The binder covered a long helix of the ComK protein from Tindallia, along with neighbouring loops. Arginines and glutamines lined the early turns of that helix, valines and leucines became more common further along, and the loops presented a tyrosine and more basic side chains.

Target sequence: MAIRNREKKAEKEVTSALKMVRERPLEVEGFYPVQLAGYGEGMKMLCREDEEKEYAIRADRFTACLTEGCFYNIKMAQRYLSQQLQVTYRVPIPLGREMILVPFKTRSRRIQGDSMIGYVNWHRVERVTSRGKIVLKSGREFPCLNKGRTVRQRMVQAQLGAVLMREYFEGKP

The starting design was a 69-residue minibinder with three helices, an acidic front end and an arginine-rich tail.

Starting sequence: EDDDDEDDEEDDEREDEDEDDDDGDLDDLLDELFELLEEFNGDPNNPETLRALIKLYQKFRRRRRRRRR

Folding the sequences together gives this model.
Amino acid sequence: MAIRNREKKAEKEVTSALKMVRERPLEVEGFYPVQLAGYGEGMKMLCREDEEKEYAIRADRFTACLTEGCFYNIKMAQRYLSQQLQVTYRVPIPLGREMILVPFKTRSRRIQGDSMIGYVNWHRVERVTSRGKIVLKSGREFPCLNKGRTVRQRMVQAQLGAVLMREYFEGKP
Amino acid sequence: EDDDDEDDEEDDEREDEDEDDDDGDLDDLLDELFELLEEFNGDPNNPETLRALIKLYQKFRRRRRRRRR
Repeated sequence: MAIRNREKKAEKEVTSALKMVRERPLEVEGFYPVQLAGYGEGMKMLCREDEEKEYAIRADRFTACLTEGCFYNIKMAQRYLSQQLQVTYRVPIPLGREMILVPFKTRSRRIQGDSMIGYVNWHRVERVTSRGKIVLKSGREFPCLNKGRTVRQRMVQAQLGAVLMREYFEGKP
Repeated sequence: EDDDDEDDEEDDEREDEDEDDDDGDLDDLLDELFELLEEFNGDPNNPETLRALIKLYQKFRRRRRRRRR
């Protein structure tokens, strides 16, 4: 009973987070996997200003729920963008005009099953340094283990991916 | 045991292997790509700019893949 009640509360918090990202995408700077004391793998979300919050959900699960709620067919889109961008992994997720999710390795895997990939909203990146430091418009640094050339490449891929998806949906045969 | 394909740390490590190369051509291509993206954003209905952007990006990707050998 107590465990099930805590799980229901956690589900409500995740549902609220999904709604916030969908309705106010420019308030979300990024999210990435973290270890939560007493739970296991969870997710930290960075919002504009200095707000951050941890959620009892894996980042990859959160991303899947978010794309479903946006009517973004992840399998079809990833197949298309992988082909167009000539990449096999780390395909961007352009969810709309105000949210382009850019994938980055945010930590090293310590045990099998831990996820490593977080996402930044392209629109909330202020700059990327030559060494791959991702500075957010809030002034915070997004955790990223990728090197500078790769980080710059993925920023290009995300923006180009958004253009390609828009061209696809607008009826280009 | 997880039955999903997990994020592959090895893929990110391989992609980053060329970071220490002094290949200024790759960095120049990235600079050109960012400049062309700004031009496209200023006139997003221009199909010539979009085609040039895609062509330049493909050139960057082909060169980067060759450098990873």

All structures and binding effects described here were computed, not measured. Every swap was made in the binder, and each round was compared with the current lead, initially the starting design.

## Round 1

Asp7Ala/Asp16Leu/Asp27Arg/Leu37His changed three contacting residues and the loop residue Asp7, which had no steady partner. Asp16 had hydrogen-bonded to the target's Thr150 and Lys147 backbone, Asp27 had paired with its Arg149, and Leu37 had rested on its Val156 and Gln159.

The variant was predicted to bind far worse and had no reliable placement. Arg27 may have been repelled by the target's Arg149, and Leu16 could not supply side-chain hydrogen bonds, but neither swap was tested alone.

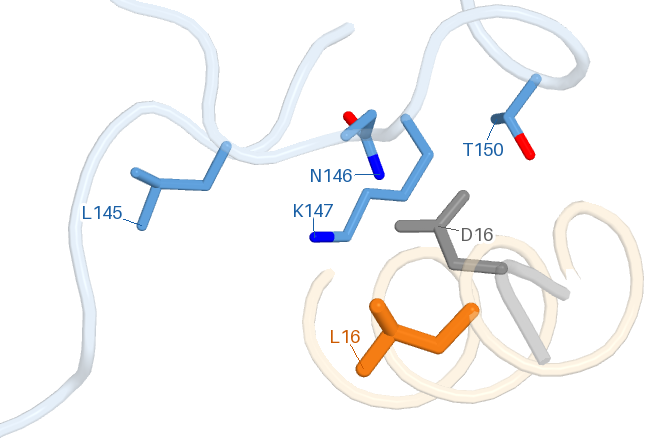
Asp16Leu, laid onto the earlier pose near target Asn146, Lys147 and Thr150, with the old side chain gray, the new one orange and target residues blue. Throughout, dashed lines are the polar contacts of just the one model drawn; only those that persist from model to model count as bonds in the text.

## Round 2

In Asp7Trp/Phe34Tyr/Pro44Trp/Phe60Leu, Asp7 was replaced again. Phe34 had lain against the target's Arg152, Met155 and Val156, Pro44 had grazed its Arg166, and Phe60 had leaned on its Gln153.

Together the swaps were predicted to impair binding severely, leaving no trustworthy pose. Bulky loop residues, an added hydroxyl and a lost ring were all possible causes.

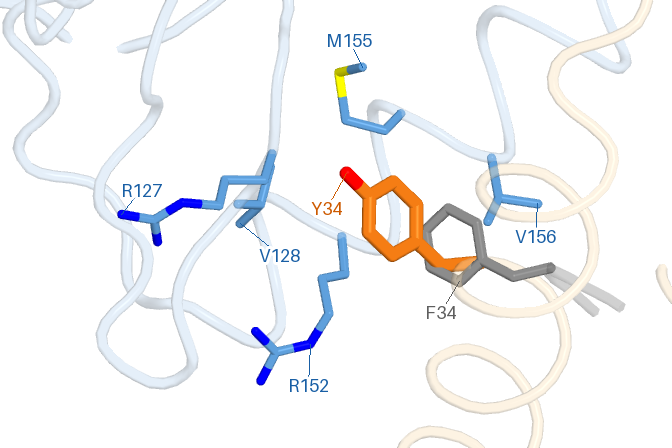
Phe34Tyr beside target Arg152, Met155 and Val156.

## Round 3

Glu15Arg/Glu19Arg/Leu26Arg/Leu50Val introduced three arginines. Glu15 had formed a salt bridge with the target's Arg154, Glu19 had hydrogen-bonded to its backbone at Gly148 and Arg149, and Leu26 had touched Arg149. Leu50 had met target Val163 and Glu167.

The set was predicted to destabilize the complex greatly, and no dependable pose emerged. Placing positive charges against an already basic patch was the likeliest cause, though the shorter Val50 may have contributed.

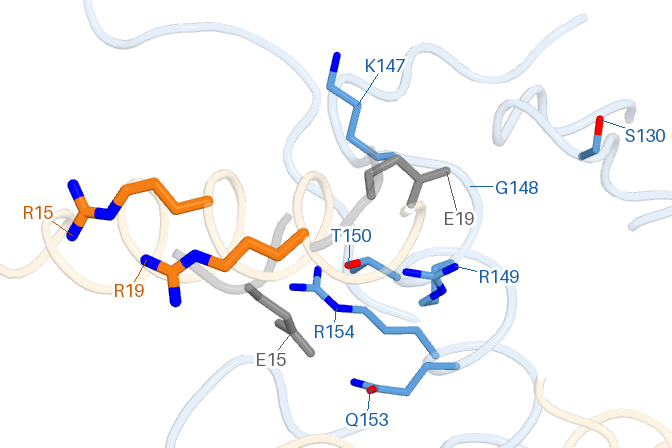
Glu19Arg and Glu15Arg, laid onto the earlier pose near target Lys147, Arg149 and Arg154.

## Round 4

Leu37Asn/Phe40Val/Tyr57Glu/Arg61His spanned the second and third helices. Leu37 had touched target Val156 and Gln159, and Phe40 had covered Val163. Tyr57 had packed against target Leu85, Val156, Gln157 and Leu160, hydrogen-bonding to Gln157 and the Leu85 backbone. Arg61 had bonded to target Gln153 and the Gln86 backbone.

This design was predicted to bind worse. Asn37 and His61 kept their predecessors' partners, but Val40 no longer reached target Val163. Glu57 bonded to the target's Gln153 and Gln157 while losing Leu85 and Val156. Removing two aromatic rings from a partly nonpolar surface plausibly explained the decline.

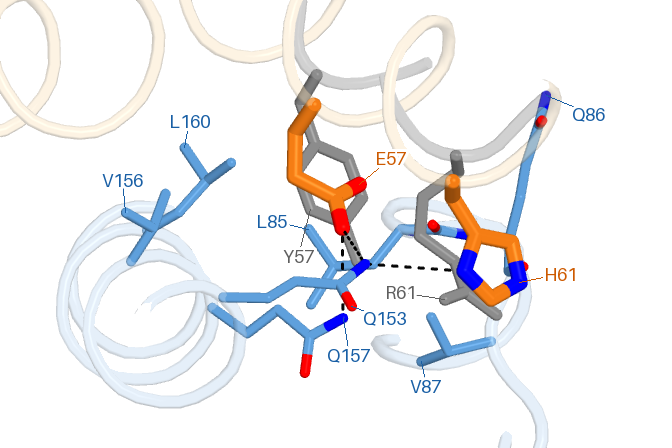
Tyr57Glu and Arg61His among target Leu85, Gln86, Gln153, Gln157 and Leu160.

## Round 5

Asp18Leu replaced a first-helix residue that had held the target's Arg149 through a salt bridge and a backbone hydrogen bond.

Predicted binding was essentially unchanged, so the lead stayed. Leu18 made no lasting contact, while the binder's Glu9 gained a salt bridge with target Arg109. The lost ion pair seemed dispensable, perhaps because the binder's Asp27 also paired with Arg149.

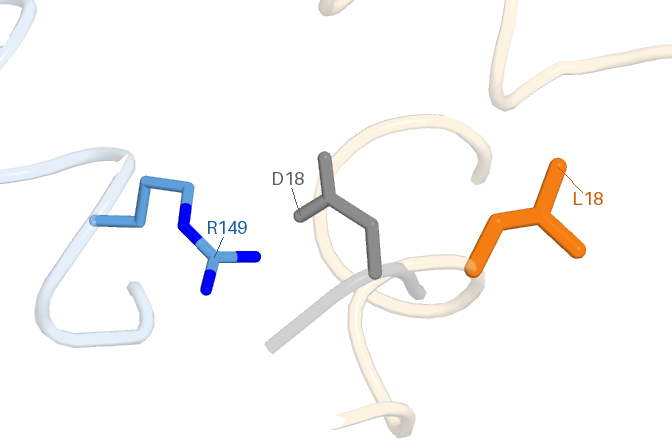
Asp18Leu next to target Arg149.

## Round 6

Asp11Phe/Leu37Asn/Asn41Lys/Leu50Phe touched all three helices. On the target, Asp11 had contacted Tyr89, Leu37 had met Val156 and Gln159, Asn41 had hydrogen-bonded to Gln159, and Leu50 had reached Val163 and Glu167.

The combination was predicted to improve binding and became the current lead. Phe11 lay against target Tyr89 and Arg90, and Phe50 covered the nonpolar Leu160, Val163 and Leu164, both suitable settings for a ring. Asn37 took over hydrogen bonding to target Gln159, while Lys41 rested on Trp122. This round alone could not apportion the credit.

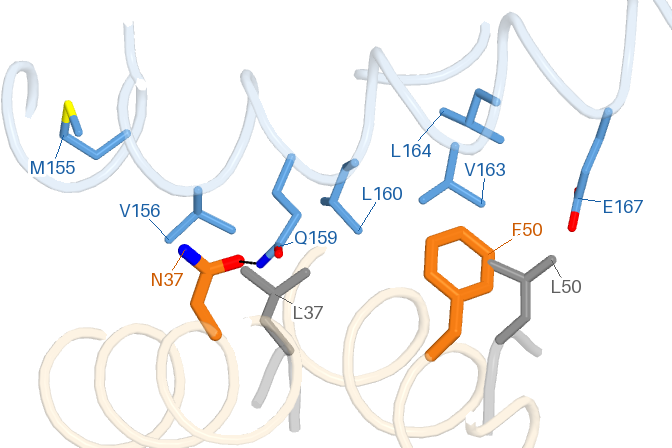
Leu50Phe and Leu37Asn along target Val156, Gln159, Leu160, Val163 and Leu164.

## Round 7

Asn37Leu reversed one of those swaps, replacing a residue that had packed on target Val156 and hydrogen-bonded to Gln159.

The reversal was predicted to impair binding, so Asn37 stayed. Leu37 touched both partners but made no hydrogen bonds, and the binder's Lys41 lost target Trp122. Asparagine's amide apparently suited the target glutamine in this lead, although its presence had not rescued round 4.

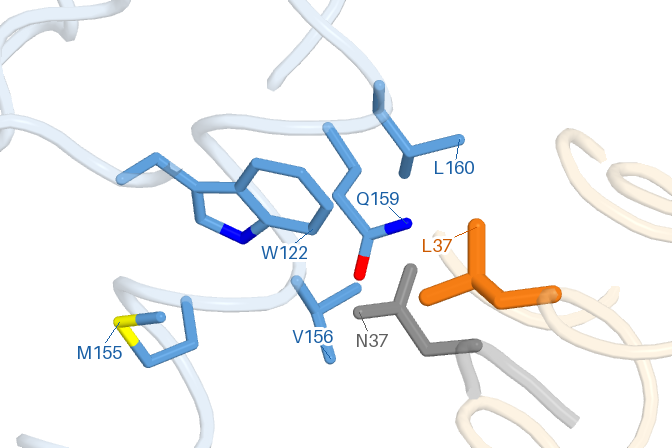
Asn37Leu near target Trp122, Val156 and Gln159.

## Round 8

Asp7Thr altered a residue just before the first helix that had only brushed the target's Tyr89 and Met116.

The variant was predicted to bind better and became the current lead. Thr7 itself merely skimmed target Tyr89, but the binder's Glu6 gained a backbone hydrogen bond to that tyrosine and Asp8 packed against it. Contacts with target Lys105 were lost, as was Asp8's backbone bond to Arg90. The benefit was probably indirect, from a resettling of this stretch.

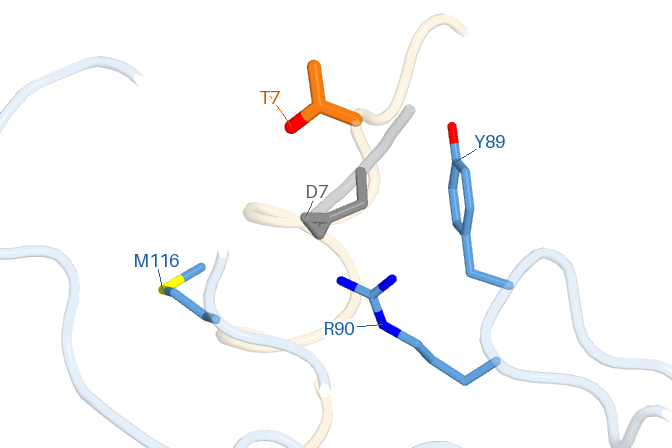
Asp7Thr near target Tyr89, Arg90 and Met116.

## Round 9

Ile54Leu exchanged isomers at a third-helix position that had packed against target Leu160.

The swap was predicted to leave binding about the same and was not kept. Leu54 made the same contact, suggesting that either branching pattern fitted.

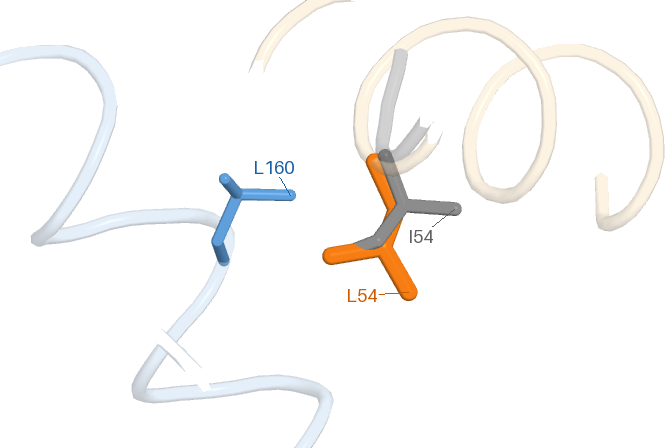
Ile54Leu against target Leu160.

## Round 10

Arg61His came alone this time. Arg61 had packed on the target's Gln86 and hydrogen-bonded to its backbone and to Gln153.

No real change in binding was predicted, and Arg61 remained. His61 held target Gln86 but lost Gln153, while the binder's Arg65 gained a bond to the Gln86 backbone, possibly compensating. This suggested that the loss in round 4 had come from other swaps.

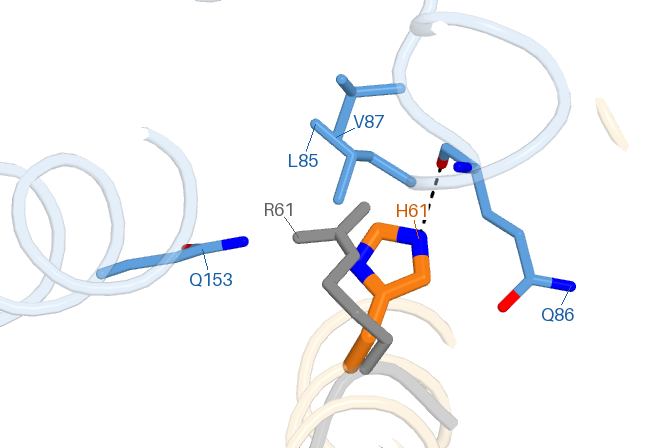
Arg61His with target Gln86, Val87 and Gln153.

## Round 11

Arg65Tyr replaced a residue late in the third helix that had made only glancing contact with target Gln86.

The design was predicted to bind about as well as the lead, which was retained. Tyr65 found no steady partner, consistent with a peripheral position.

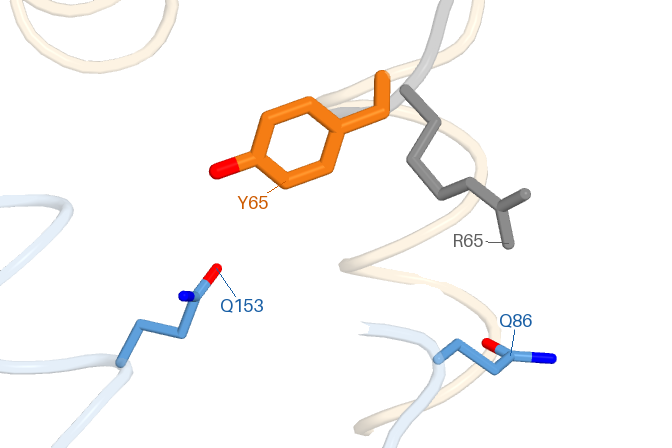
Arg65Tyr near target Gln86 and Gln153.

## Round 12

Phe60Gln put an amide in place of the third-helix ring that had rested on target Gln153.

This single swap was predicted to impair binding drastically, with no credible pose remaining. One lost contact hardly explained so large an effect, and the ring may also have braced the binder's own helices. Round 2, which had leucine here, fitted that reading without proving it.

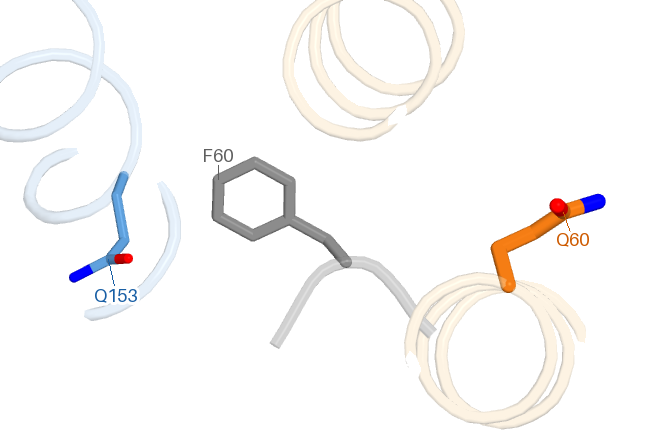
Phe60Gln, laid onto the earlier pose beside target Gln153.

## Round 13

Asp18Gly removed the side chain from a residue whose backbone had hydrogen-bonded to target Arg149.

The change was predicted to destabilize the complex. Gly18 scarcely reached Arg149, although the binder's Asp12 gained a salt bridge with target Arg154. Since leucine had been tolerated here in the starting design, glycine's tendency to loosen a helix was a likelier cause than the lost charge.

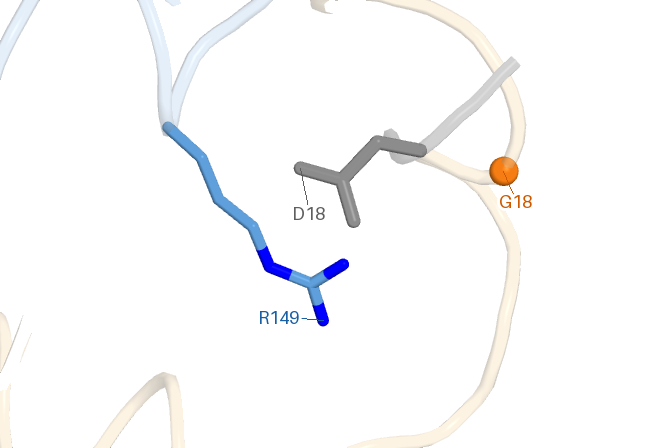
Asp18Gly beside target Arg149.

## Round 14

Leu33Met lengthened a second-helix side chain that had sat on target Val156.

Binding was predicted to hold steady, and the lead kept Leu33. Met33 covered the same valine, so either nonpolar side chain seemed adequate.

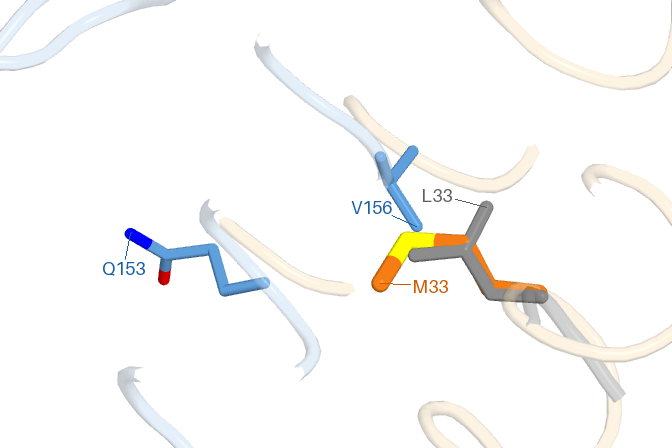
Leu33Met near target Gln153 and Val156.

## Round 15

Arg66Glu reversed a charge in the binder's tail, where Arg66 had made no persistent target contact.

The variant was predicted to bind worse. Glu66 had no steady partner either, and the contacts did not explain the result.

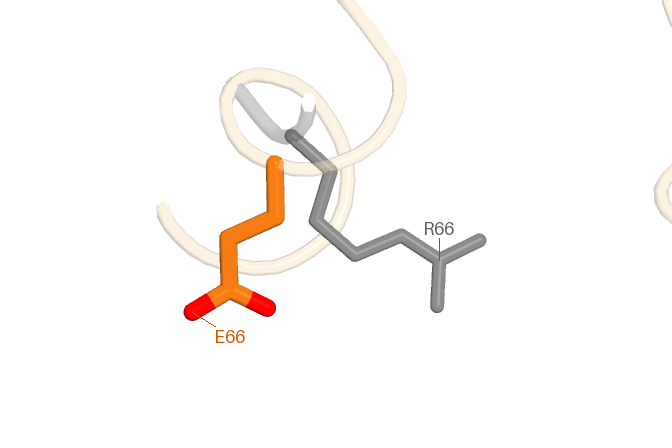
Arg66Glu, with no target residue close enough to be drawn.

## Round 16

Asp8Ile/Glu9Met/Leu30Tyr/Tyr57Phe removed two acids and altered two packing residues. Asp8 and Glu9 had formed salt bridges with target Arg90 and Arg109, respectively. Leu30 had lain on target Arg149 and Arg152, and Tyr57 had hydrogen-bonded to target Gln157 and the Leu85 backbone.

A large loss of binding was predicted, and the pose shifted. Ile8 and Met9 moved against the target's Asp60, Tyr30 kept only Arg149, and Phe57 retained its packing without the hydrogen bonds. Losing polar anchors at both ends probably let the binder slip, though no swap was isolated.

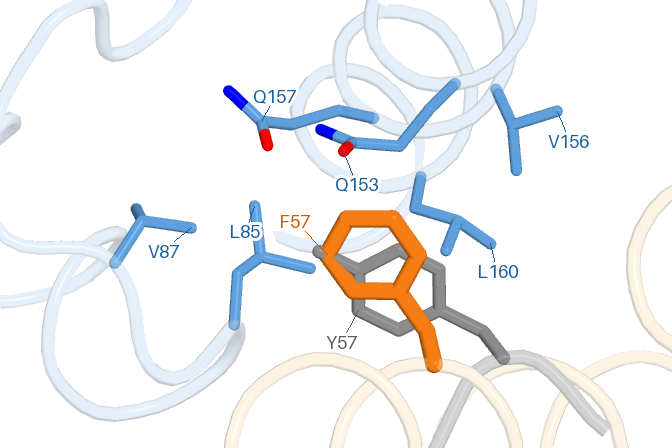
Tyr57Phe among target Leu85, Gln153, Gln157 and Leu160.

## Round 17

Glu6Gln/Asp8Glu/Phe50Tyr/Leu53Gln involved two separate patches. Glu6 had made a backbone bond to target Tyr89, and Asp8 had paired with Arg90. Phe50 had covered target Leu160, Val163 and Leu164, with Leu53 also on Leu160.

The design was predicted to bind much worse. Gln6 and Glu8 preserved the old contacts. Tyr50 hydrogen-bonded to target Glu167 but left Leu164, and Gln53 bonded to target Gln159 while still touching Leu160. The new bonds probably did not repay the cost of putting polar groups on a nonpolar patch.

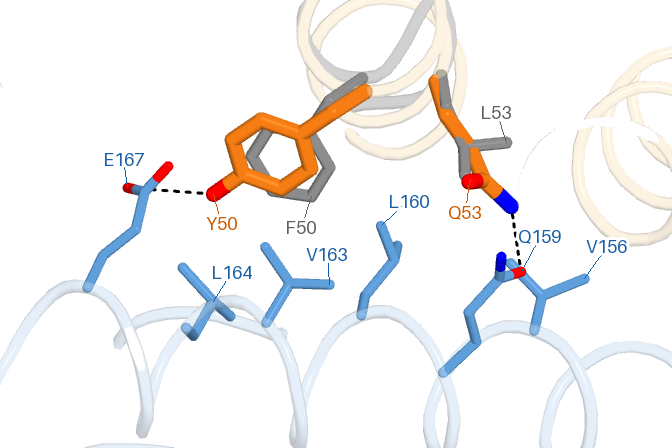
Phe50Tyr and Leu53Gln near target Gln159, Leu160, Leu164 and Glu167.

## Round 18

Asp21Met changed a loop residue whose backbone had hydrogen-bonded to target Arg149.

The swap was predicted to make little difference and was not adopted. Met21 kept the bond, which did not require any particular side chain.

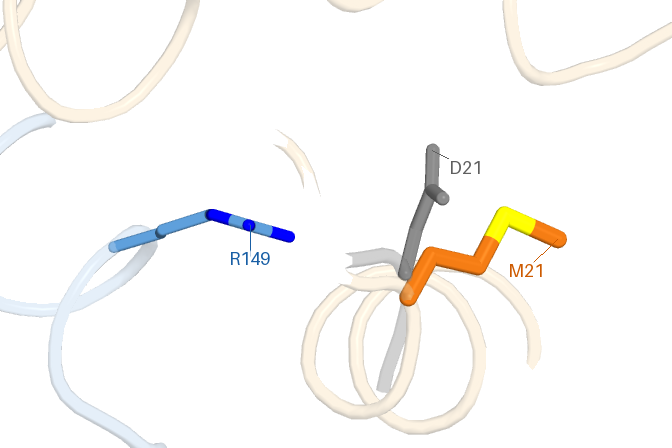
Asp21Met beside target Arg149.

## What the target favored

The best design was the round 8 lead, carrying Asp7Thr/Asp11Phe/Leu37Asn/Asn41Lys/Leu50Phe. It was predicted to bind far better than the start, with a confidently modelled interface.

Final sequence: EDDDDETDEEFDEREDEDEDDDDGDLDDLLDELFELNEEFKGDPNNPETFRALIKLYQKFRRRRRRRRR

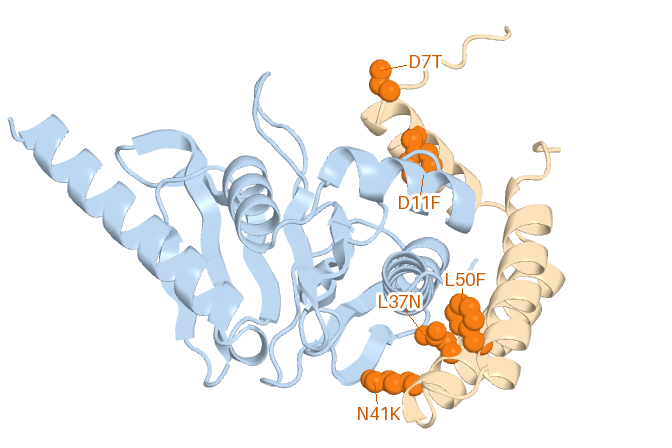
The final complex, with the target pale blue, the binder pale orange and side chains that differ from the start as orange spheres.

The predictions favored acids facing the target's basic residues: binder Asp8 and Asp12 at Arg90, Glu9 at Arg109, Glu15 at Arg154, Asp20 at Lys147, Asp27 at Arg149 and Asp31 at Arg152. They also favored nonpolar cover for the target's Val156, Leu160, Val163 and Leu164, supplied by binder Leu33, Phe40, Phe50, Leu53 and Ile54. Binder Phe11 lay on target Tyr89, and Tyr57 combined packing with hydrogen bonds at target Leu85 and Gln157. Most of this support came from modelled contacts and grouped swaps.

Single swaps gave firmer evidence for Thr7, Asn37 facing target Gln159, and Phe60 on target Gln153. Binder positions 21, 33, 54, 61 and 65 tolerated the substitutions tried. The predictions argued against glycine at 18, glutamine at 60 and glutamate at 66 and, less directly, against arginines facing the basic patch, polar groups on the leucine-rich patch, and removal of the Tyr57 hydroxyl.